# Designing a minibinder against a Sphingomonas thioesterase domain-containing protein

Target sequence: MAIWTRPIDLAQLNTLGEGVLPGLLEIEFTDHGDDWLRARMPVGRKVHQPFGRLHGGASVVLAETVASVAGAMAVPDGKVTVGLDINANHVRAARDGYVHATAKAEQLGRTTQVWTIRIEDDAGKLICLSRMTAAVIDAAAG

Starting binder: GFFFFDFYAFFAAFDDAGFFDYDDDDPFTINIKRWEDGDTLKADVEINGAEYKATVEKESDDEVTVTIEDYYGNTYVFYFRRIR

Predicted starting complex, target first:
């Protein structure tokens, strides 16, 4: 059963980063399933740490972006999400190509959401594993 | 919105301050807890056990200031502006 409270339109989602840092990192939403959303990010100079490997902070930005958009698409009308915490375990280097972040819903409560985000390289090897917790609040408080 | 630009600026500040400690062969861990305090976003940050406090202040729709305090009380201030 799909968790989305509105239709997923990838083209529309991909306009969210225009003129702001997620768009500057070239993050693109690529597909979705019933309880997950996926985006990719090219691994190049924009996101390299000084030794030419994907910066761990850029991986967290990617994870946060995908999970936050997914969370917003899974709340009732009149509600928004606010990220409370995120963690990340960086387990493998990436140097080029793309990394692919999949945010999967673990718990969608009335007041909280929990997402896992797996970031994988083009070969499907795990690069980063994250968990994000978000609060669900009224849009007027937001 | 606030979290997209402000969150990236937050990580850029930590990188500029040199607080991301990379070992090419070792995994590392980042934990962030954040909350709003008025017009300010505050965060408790742990990077491989090292603890920092950070504050993101929105100066305008296009400008934020990130302040980081390390364990010893040293303060690092960074200014970011959105390019449009």
């Amino acid at each position: 059963m799909a968790i989305w409270t509105r239709p997923i339109d990838l083209a529309q989602l991909n306009t969210l980063g225009e003129g702001v840092l997620p768009g500057l990192l070239e993050i693109e939403f690529t597909d979705h399933g019933d309880d997950w959303l996926r985006a990719r990010m090219p691994v190049g100079r924009k996101v390299h740490q000084p030794f030419g490997r994907l910066h761990g902070g850029a991986s967290v930005v990617l994870a946060e972006t995908v999970a936050s958009v997914a969370g917003a698409m899974a709340v009732p009308d009149g509600k928004v999400t606010v990220g409370l915490d995120i963690n990340a375990n960086h387990v493998r280097a990436a140097r080029d190509g793309y990394v692919h972040a999949t945010a999967k819903a673990e718990q969608l409560g009335r007041t909280t959401q929990v997402w896992t985000i797996r970031i994988e390289d083009d070969a499907g090897k795990l690069i980063c594993l994250s968990r994000m917790t978000a609060a669900v609040i009224d849009a007027a408080a937001g | 919105g606030f979290f997209f630009f402000d969150f990236y600026a937050f990580f850029a500040a930590f990188d500029d301050a040199g607080f991301f400690d990379y070992d090419d062969d070792d995994p590392f861990t980042i934990n962030i807890k954040r909350w709003e305090d008025g017009d300010t976003l505050k965060a408790d940050v742990e990077i491989n056990g090292a603890e920092y406090k950070a504050t993101v202040e929105k100066e305008s729709d296009d400008e934020v200031t990130v302040t980081i305090e390390d364990y010893y009380g040293n303060t690092y201030v960074f200014y970011f502006r959105r390019i449009r």

All structures were computer models, and all effects on binding were predicted from them rather than measured.

## Round 1

The binder received F to H at position 7, F to Y at position 28 and I to S at position 32. On the target, the helical F7 had touched V60, V61 and E64, while the strand residues F28 and I32 had met G56/H90 and I86, respectively. Predicted affinity fell below that of the starting design, which remained the reference, or best design so far. No reliable binding arrangement emerged, possibly because more polar side chains suited this largely hydrophobic surface poorly.

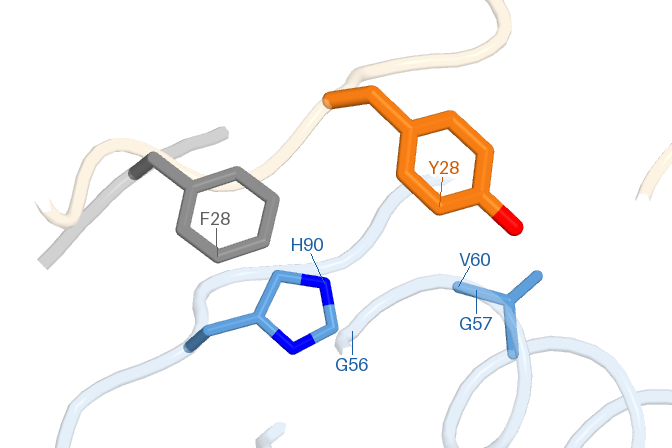
Binder F to Y at position 28, overlaid on the reference pose, with the old side chain gray, the new one orange and target G56, G57, V60 and H90 blue. Throughout, dashed lines are the polar contacts of just the one model drawn; the text counts only contacts that most of the models share.

## Round 2

N to R at position 31 replaced a strand residue resting against target N87. With this mutation, binding was expected to decrease relative to the reference. The binder could not be placed with confidence; a long, charged side chain may have been awkward beside the paired strands.

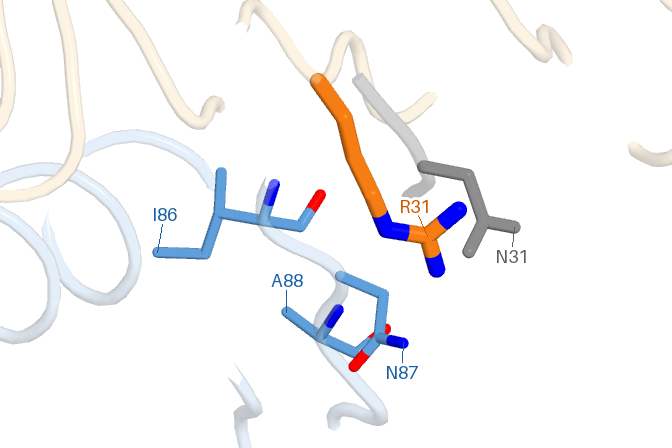
N to R at position 31, overlaid near target I86, N87 and A88.

## Round 3

This round combined D to E at position 24, R to I at position 34 and R to A at position 82. Binder D24 and R34 had formed salt bridges with target R53 and E64, respectively, while R82 had grazed target G19 and V20. Weaker binding was computed. The new contacts were uncertain, although isoleucine could not have preserved a salt bridge.

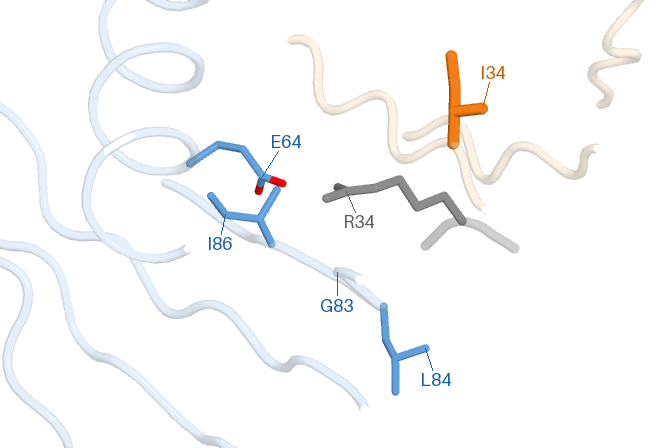
R to I at position 34, overlaid near target E64, G83, L84 and I86.

## Round 4

The mutations were F to L at position 7, Y to I at position 8 and I to K at position 30. Binder F7 had covered target V60, V61 and E64, Y8 had touched target L21, and I30 had paired with the backbone of target A88. Carrying these changes, the binder was predicted to bind worse than the reference. Its placement was unresolved, with lost aromatic surface and a buried charge both plausible causes.

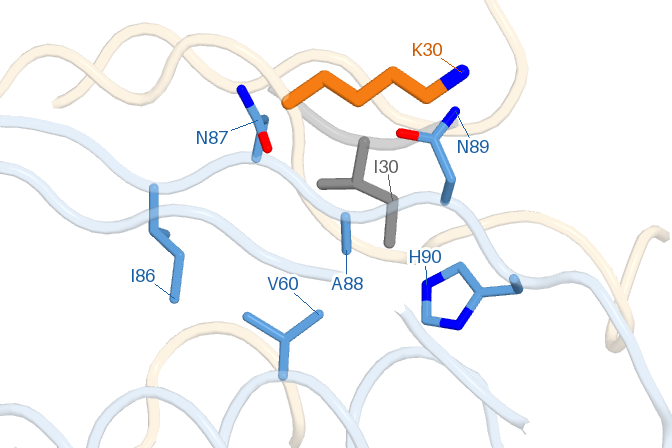
I to K at position 30, overlaid near target V60, I86 and A88.

## Round 5

F to T at position 20 accompanied D to E at position 24 and N to Y at position 31. The original residues had contacted target H55, R53 and N87, respectively. This variant's modelled binding was weaker than that of the reference. Without a dependable structure, the contacts offered no explanation.

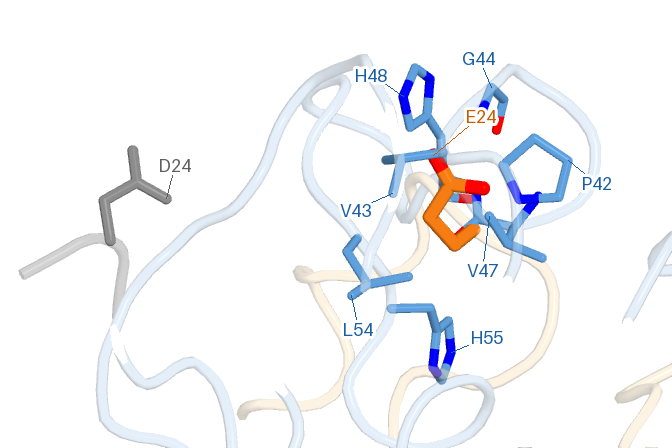
D to E at position 24, overlaid near target H48, L54 and H55.

## Round 6

Next came F to A at position 7, F to Y at position 11 and K to L at position 33. Both phenylalanines had rested on target V60 and V61, and the lysine on target D85. Applied together, the mutations were predicted to be detrimental to binding. No clear pose resulted; removing a ring and adding a hydroxyl may have spoiled the packing over the valines.

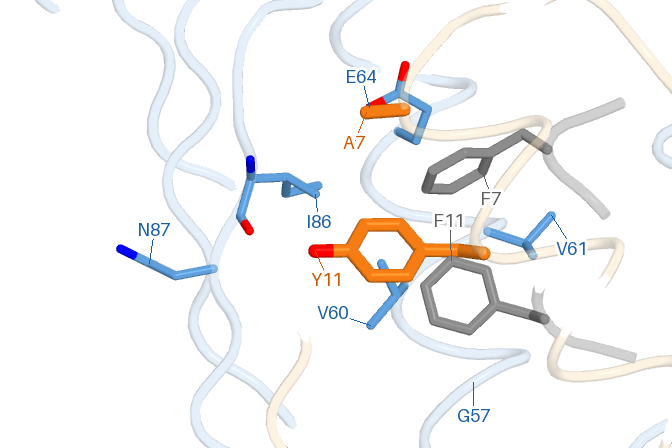
F to Y at position 11 and F to A at position 7, overlaid near target V60, V61 and E64.

## Round 7

F to W at position 28 enlarged a residue that had touched target G56 and H90 and shared a backbone hydrogen bond with the latter. Predicted affinity stood far above that of the reference, and this variant replaced it. W28 kept both interactions with target H90. In the binder's helix, Y8 gained a hydrogen bond to target T65 and D15 engaged target L54 and the H55 backbone, while F4 left target P22. The broader indole ring probably helped by adjusting how the whole binder sat.

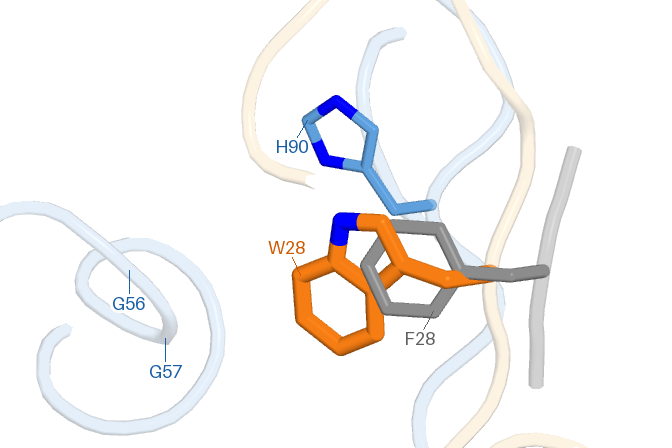
F to W at position 28, beside target G56, G57 and H90.

## Round 8

I to V at position 32 shortened a side chain lying against target I86, its backbone hydrogen-bonding partner. Once this change was made, binding was expected to decrease sharply. No trustworthy pose showed why losing a methyl group cost so much in this background.

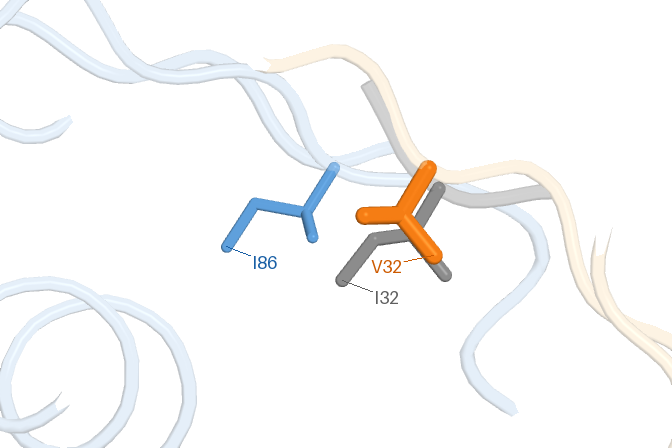
I to V at position 32, beside target I86.

## Round 9

A to V at position 12 altered a helix residue that had only brushed target L54. The computed result was much weaker binding. The geometry was uncertain, but branched valine favors helices less than alanine does and may also have crowded the interface.

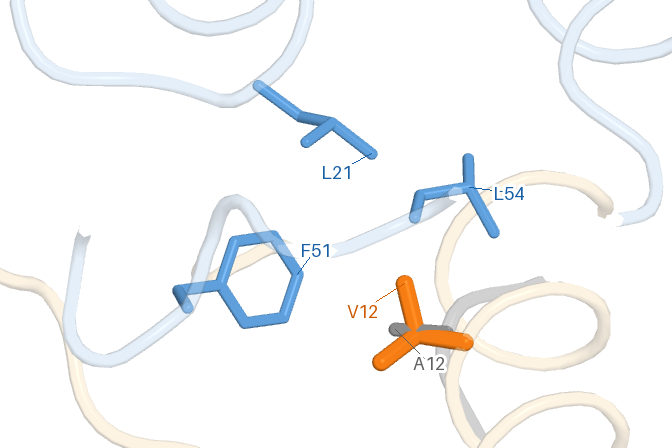
A to V at position 12, overlaid near target L21, F51 and L54.

## Round 10

This round joined F to M at position 11, I to V at position 32 and R to Y at position 34. On the target, the phenylalanine had touched V60 and V61, the isoleucine I86, and the arginine E64, G83 and L84. Carrying all three, the binder was predicted to bind better, and it became the reference.

M11 and V32 kept their predecessors' contacts. Y34 gave up the salt bridge to target E64 but lay along G83, L84 and D85, retaining the backbone bond to L84. Binder F7 gained packing against target V60 and I86, while Y8 lost target V61 and T65. Since V32 alone had been harmful, its effect apparently depended on the accompanying mutations, whose separate contributions were unknown.

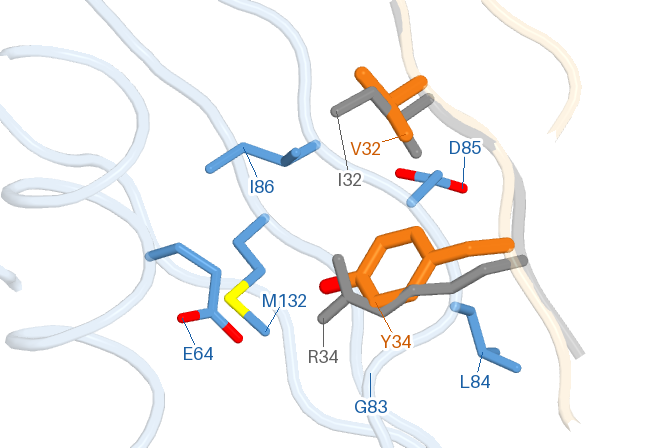
R to Y at position 34 and I to V at position 32, near target E64 and G83 through I86.

## Round 11

The binder received D to E at position 26, T to Y at position 29 and T to E at position 75. Only T29 had made steady contact, a hydrogen bond to target N89. Modelled binding was stronger than that of the reference, and all three mutations were carried forward. Y29 now lay against target N89, while neither glutamate held a contact. Packing a ring over the amide was a plausible benefit, though it was not tested alone.

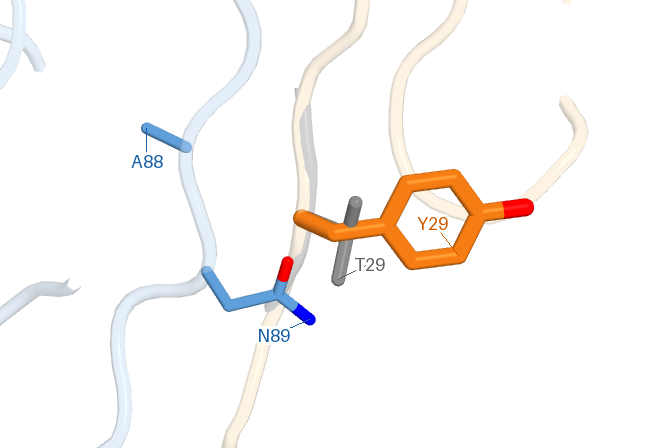
T to Y at position 29, beside target A88 and N89.

## Round 12

T to I at position 40 changed a second-strand residue with no lasting target contact. The mutation was predicted to be about neutral for binding and was not kept. Isoleucine likewise stayed clear of the interface.

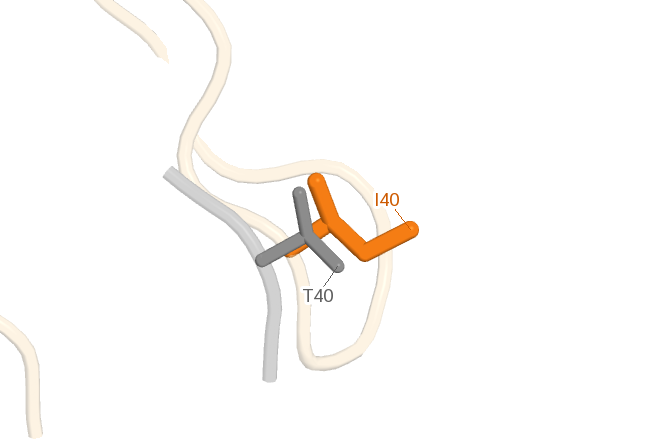
T to I at position 40, with no target residue nearby.

## Round 13

Y to F at position 22, E to T at position 57 and Y to I at position 71 replaced residues that had not consistently touched the target in the reference. Predicted affinity stood roughly level with that of the reference, which was retained. The replacements made no steady contacts either, probably explaining the tolerance.

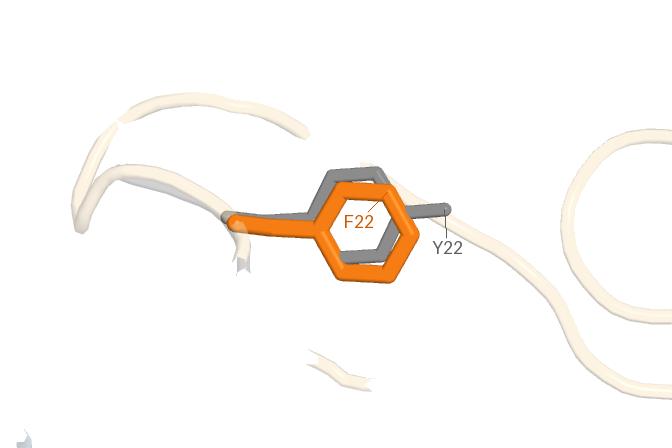
Y to F at position 22, with no target residue nearby.

## Round 14

The mutations were F to Q at position 5, I to F at position 30 and Y to I at position 34. Binder F5 had grazed target L21, I30 had rested on target A88, and Y34 had covered target G83 and D85. For this variant, binding was expected to decrease greatly. Q5 reached target V20, F30 met target V60, and binder W28 traded target G56 for V60. I34 kept only its backbone bond. The strand remained paired, suggesting that side-chain fit mattered beyond backbone hydrogen bonding.

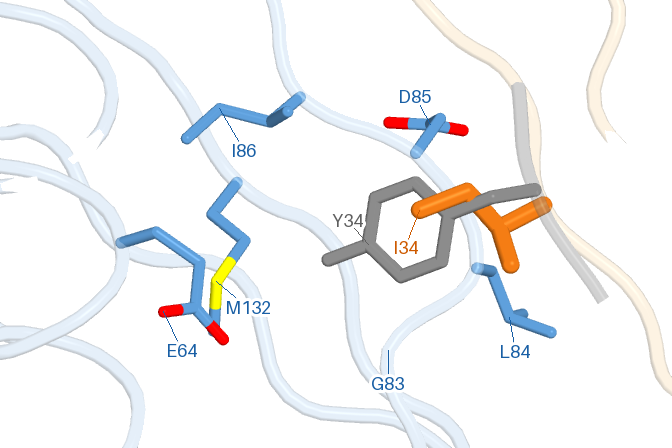
Y to I at position 34, near target G83, L84 and D85.

## Round 15

F to L at position 7 came with D to L at position 25 and N to K at position 31. Binder F7 had contacted target V60, V61, E64 and I86, N31 had skimmed target I86 and N87, and D25 had lacked a steady partner. Far weaker binding was computed. No convincing complex formed in the model, so the loss of aromatic packing remained only a suspected cause.

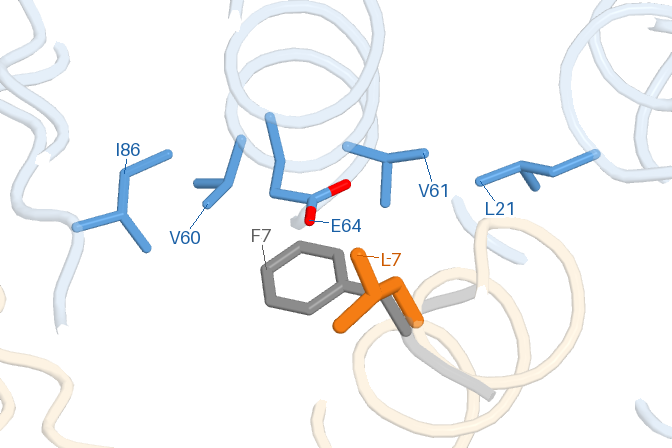
F to L at position 7, overlaid near target V60, V61, E64 and I86.

## Round 16

F to L at position 7 was now combined with Y to W at position 8 and Y to S at position 34. Binder F7 had spanned the same patch, Y8 had met target L21, L24, L25 and L54, and Y34 had covered target G83 and D85. So altered, the binder was predicted to bind far worse than the reference. Its pose shifted: L7 touched only target E64, W8 moved to target V61, and S34 kept just its backbone bond. Losing the leucine cluster and other packing probably contributed.

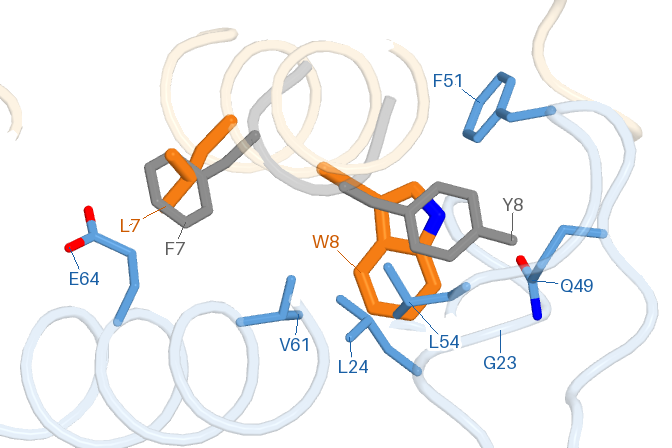
Y to W at position 8 and F to L at position 7, near target L24, L54, V61 and E64.

## Round 17

This round made D to L at position 15, V to K at position 32 and R to V at position 81. Binder D15 had touched target L54 and hydrogen-bonded to the H55 backbone, V32 had paired with target I86, and R81 had held no stable contact. The variant's predicted binding was much weaker than that of the reference. Its pose was undetermined, but leucine could not supply a side-chain hydrogen bond, and lysine likely suited a hydrophobic neighbor poorly.

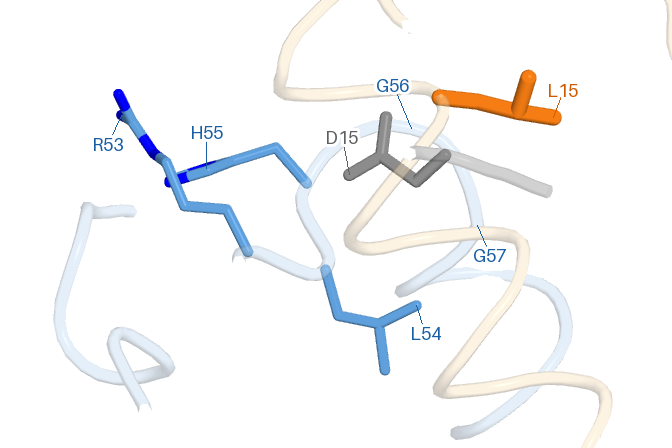
D to L at position 15, overlaid near target L54, H55 and G56.

## Round 18

I to Y at position 83 changed a residue near the binder's C terminus that had made no persistent target contact. It was predicted to be essentially neutral for binding, and the reference stood. The tyrosine found no steady partner either.

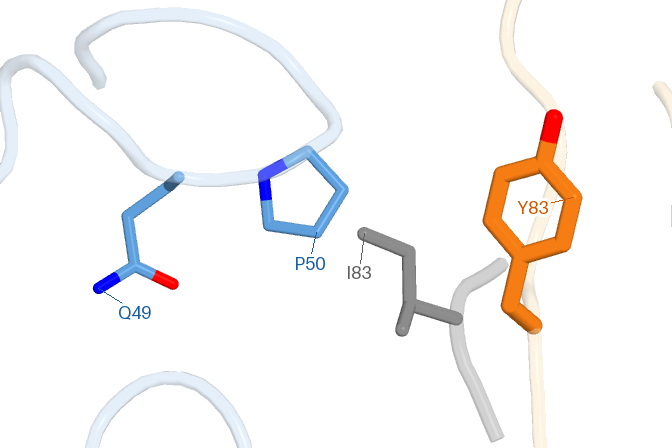
I to Y at position 83, near target Q49 and P50.

## Round 19

Y to I at position 71 was tested alone, in a loop outside the interface. Predicted affinity stood about level with that of the reference, and the mutation was set aside. I71 also stayed off the target, consistent with round 13.

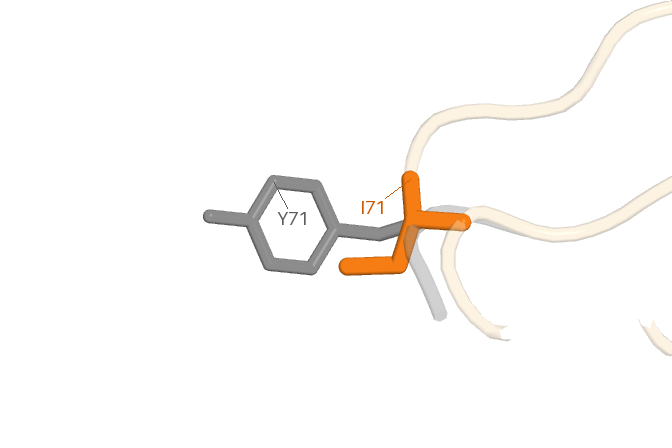
Y to I at position 71, with no target residue nearby.

## The resulting design

The best design was that of round 11, predicted to bind far better than the start. It carried M11, E26, W28, Y29, V32, Y34 and E75.

Final binder: GFFFFDFYAFMAAFDDAGFFDYDDDEPWYINVKYWEDGDTLKADVEINGAEYKATVEKESDDEVTVTIEDYYGNEYVFYFRRIR

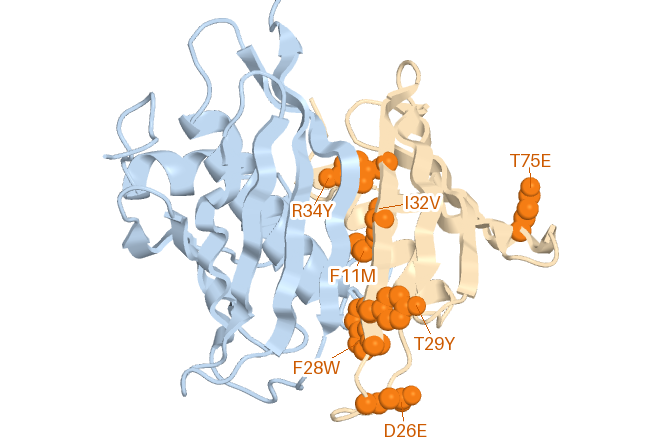
The final complex, with the target pale blue, the binder pale orange and side chains differing from the start as orange spheres.

## What the target wants from a binder

The predictions favored a binder strand whose positions 28, 30, 32 and 34 paired with the backbone of target H90, A88, I86 and L84. Tryptophan at position 28 was the only gain isolated by a single mutation. Tyrosines at 29 and 34 belonged to favorable combinations, and aliphatic residues suited 30 and 32, although V32 was favored only alongside M11 and Y34.

In the binder's helix, the models favored hydrophobic coverage: F4 against target L21, T65 and V69, F7 and M11 over target V60 and V61, and Y8 among the target's leucines. A small residue at position 12 and a hydrogen-bonding aspartate at 15 completed that face.

The predictions disfavored valine at position 12 and arginine at 31, as well as combinations that shrank F7, put lysine at 30, made 32 polar or left a smaller side chain at 34. Changes away from the interface, at positions 40, 71 and 83, made little predicted difference.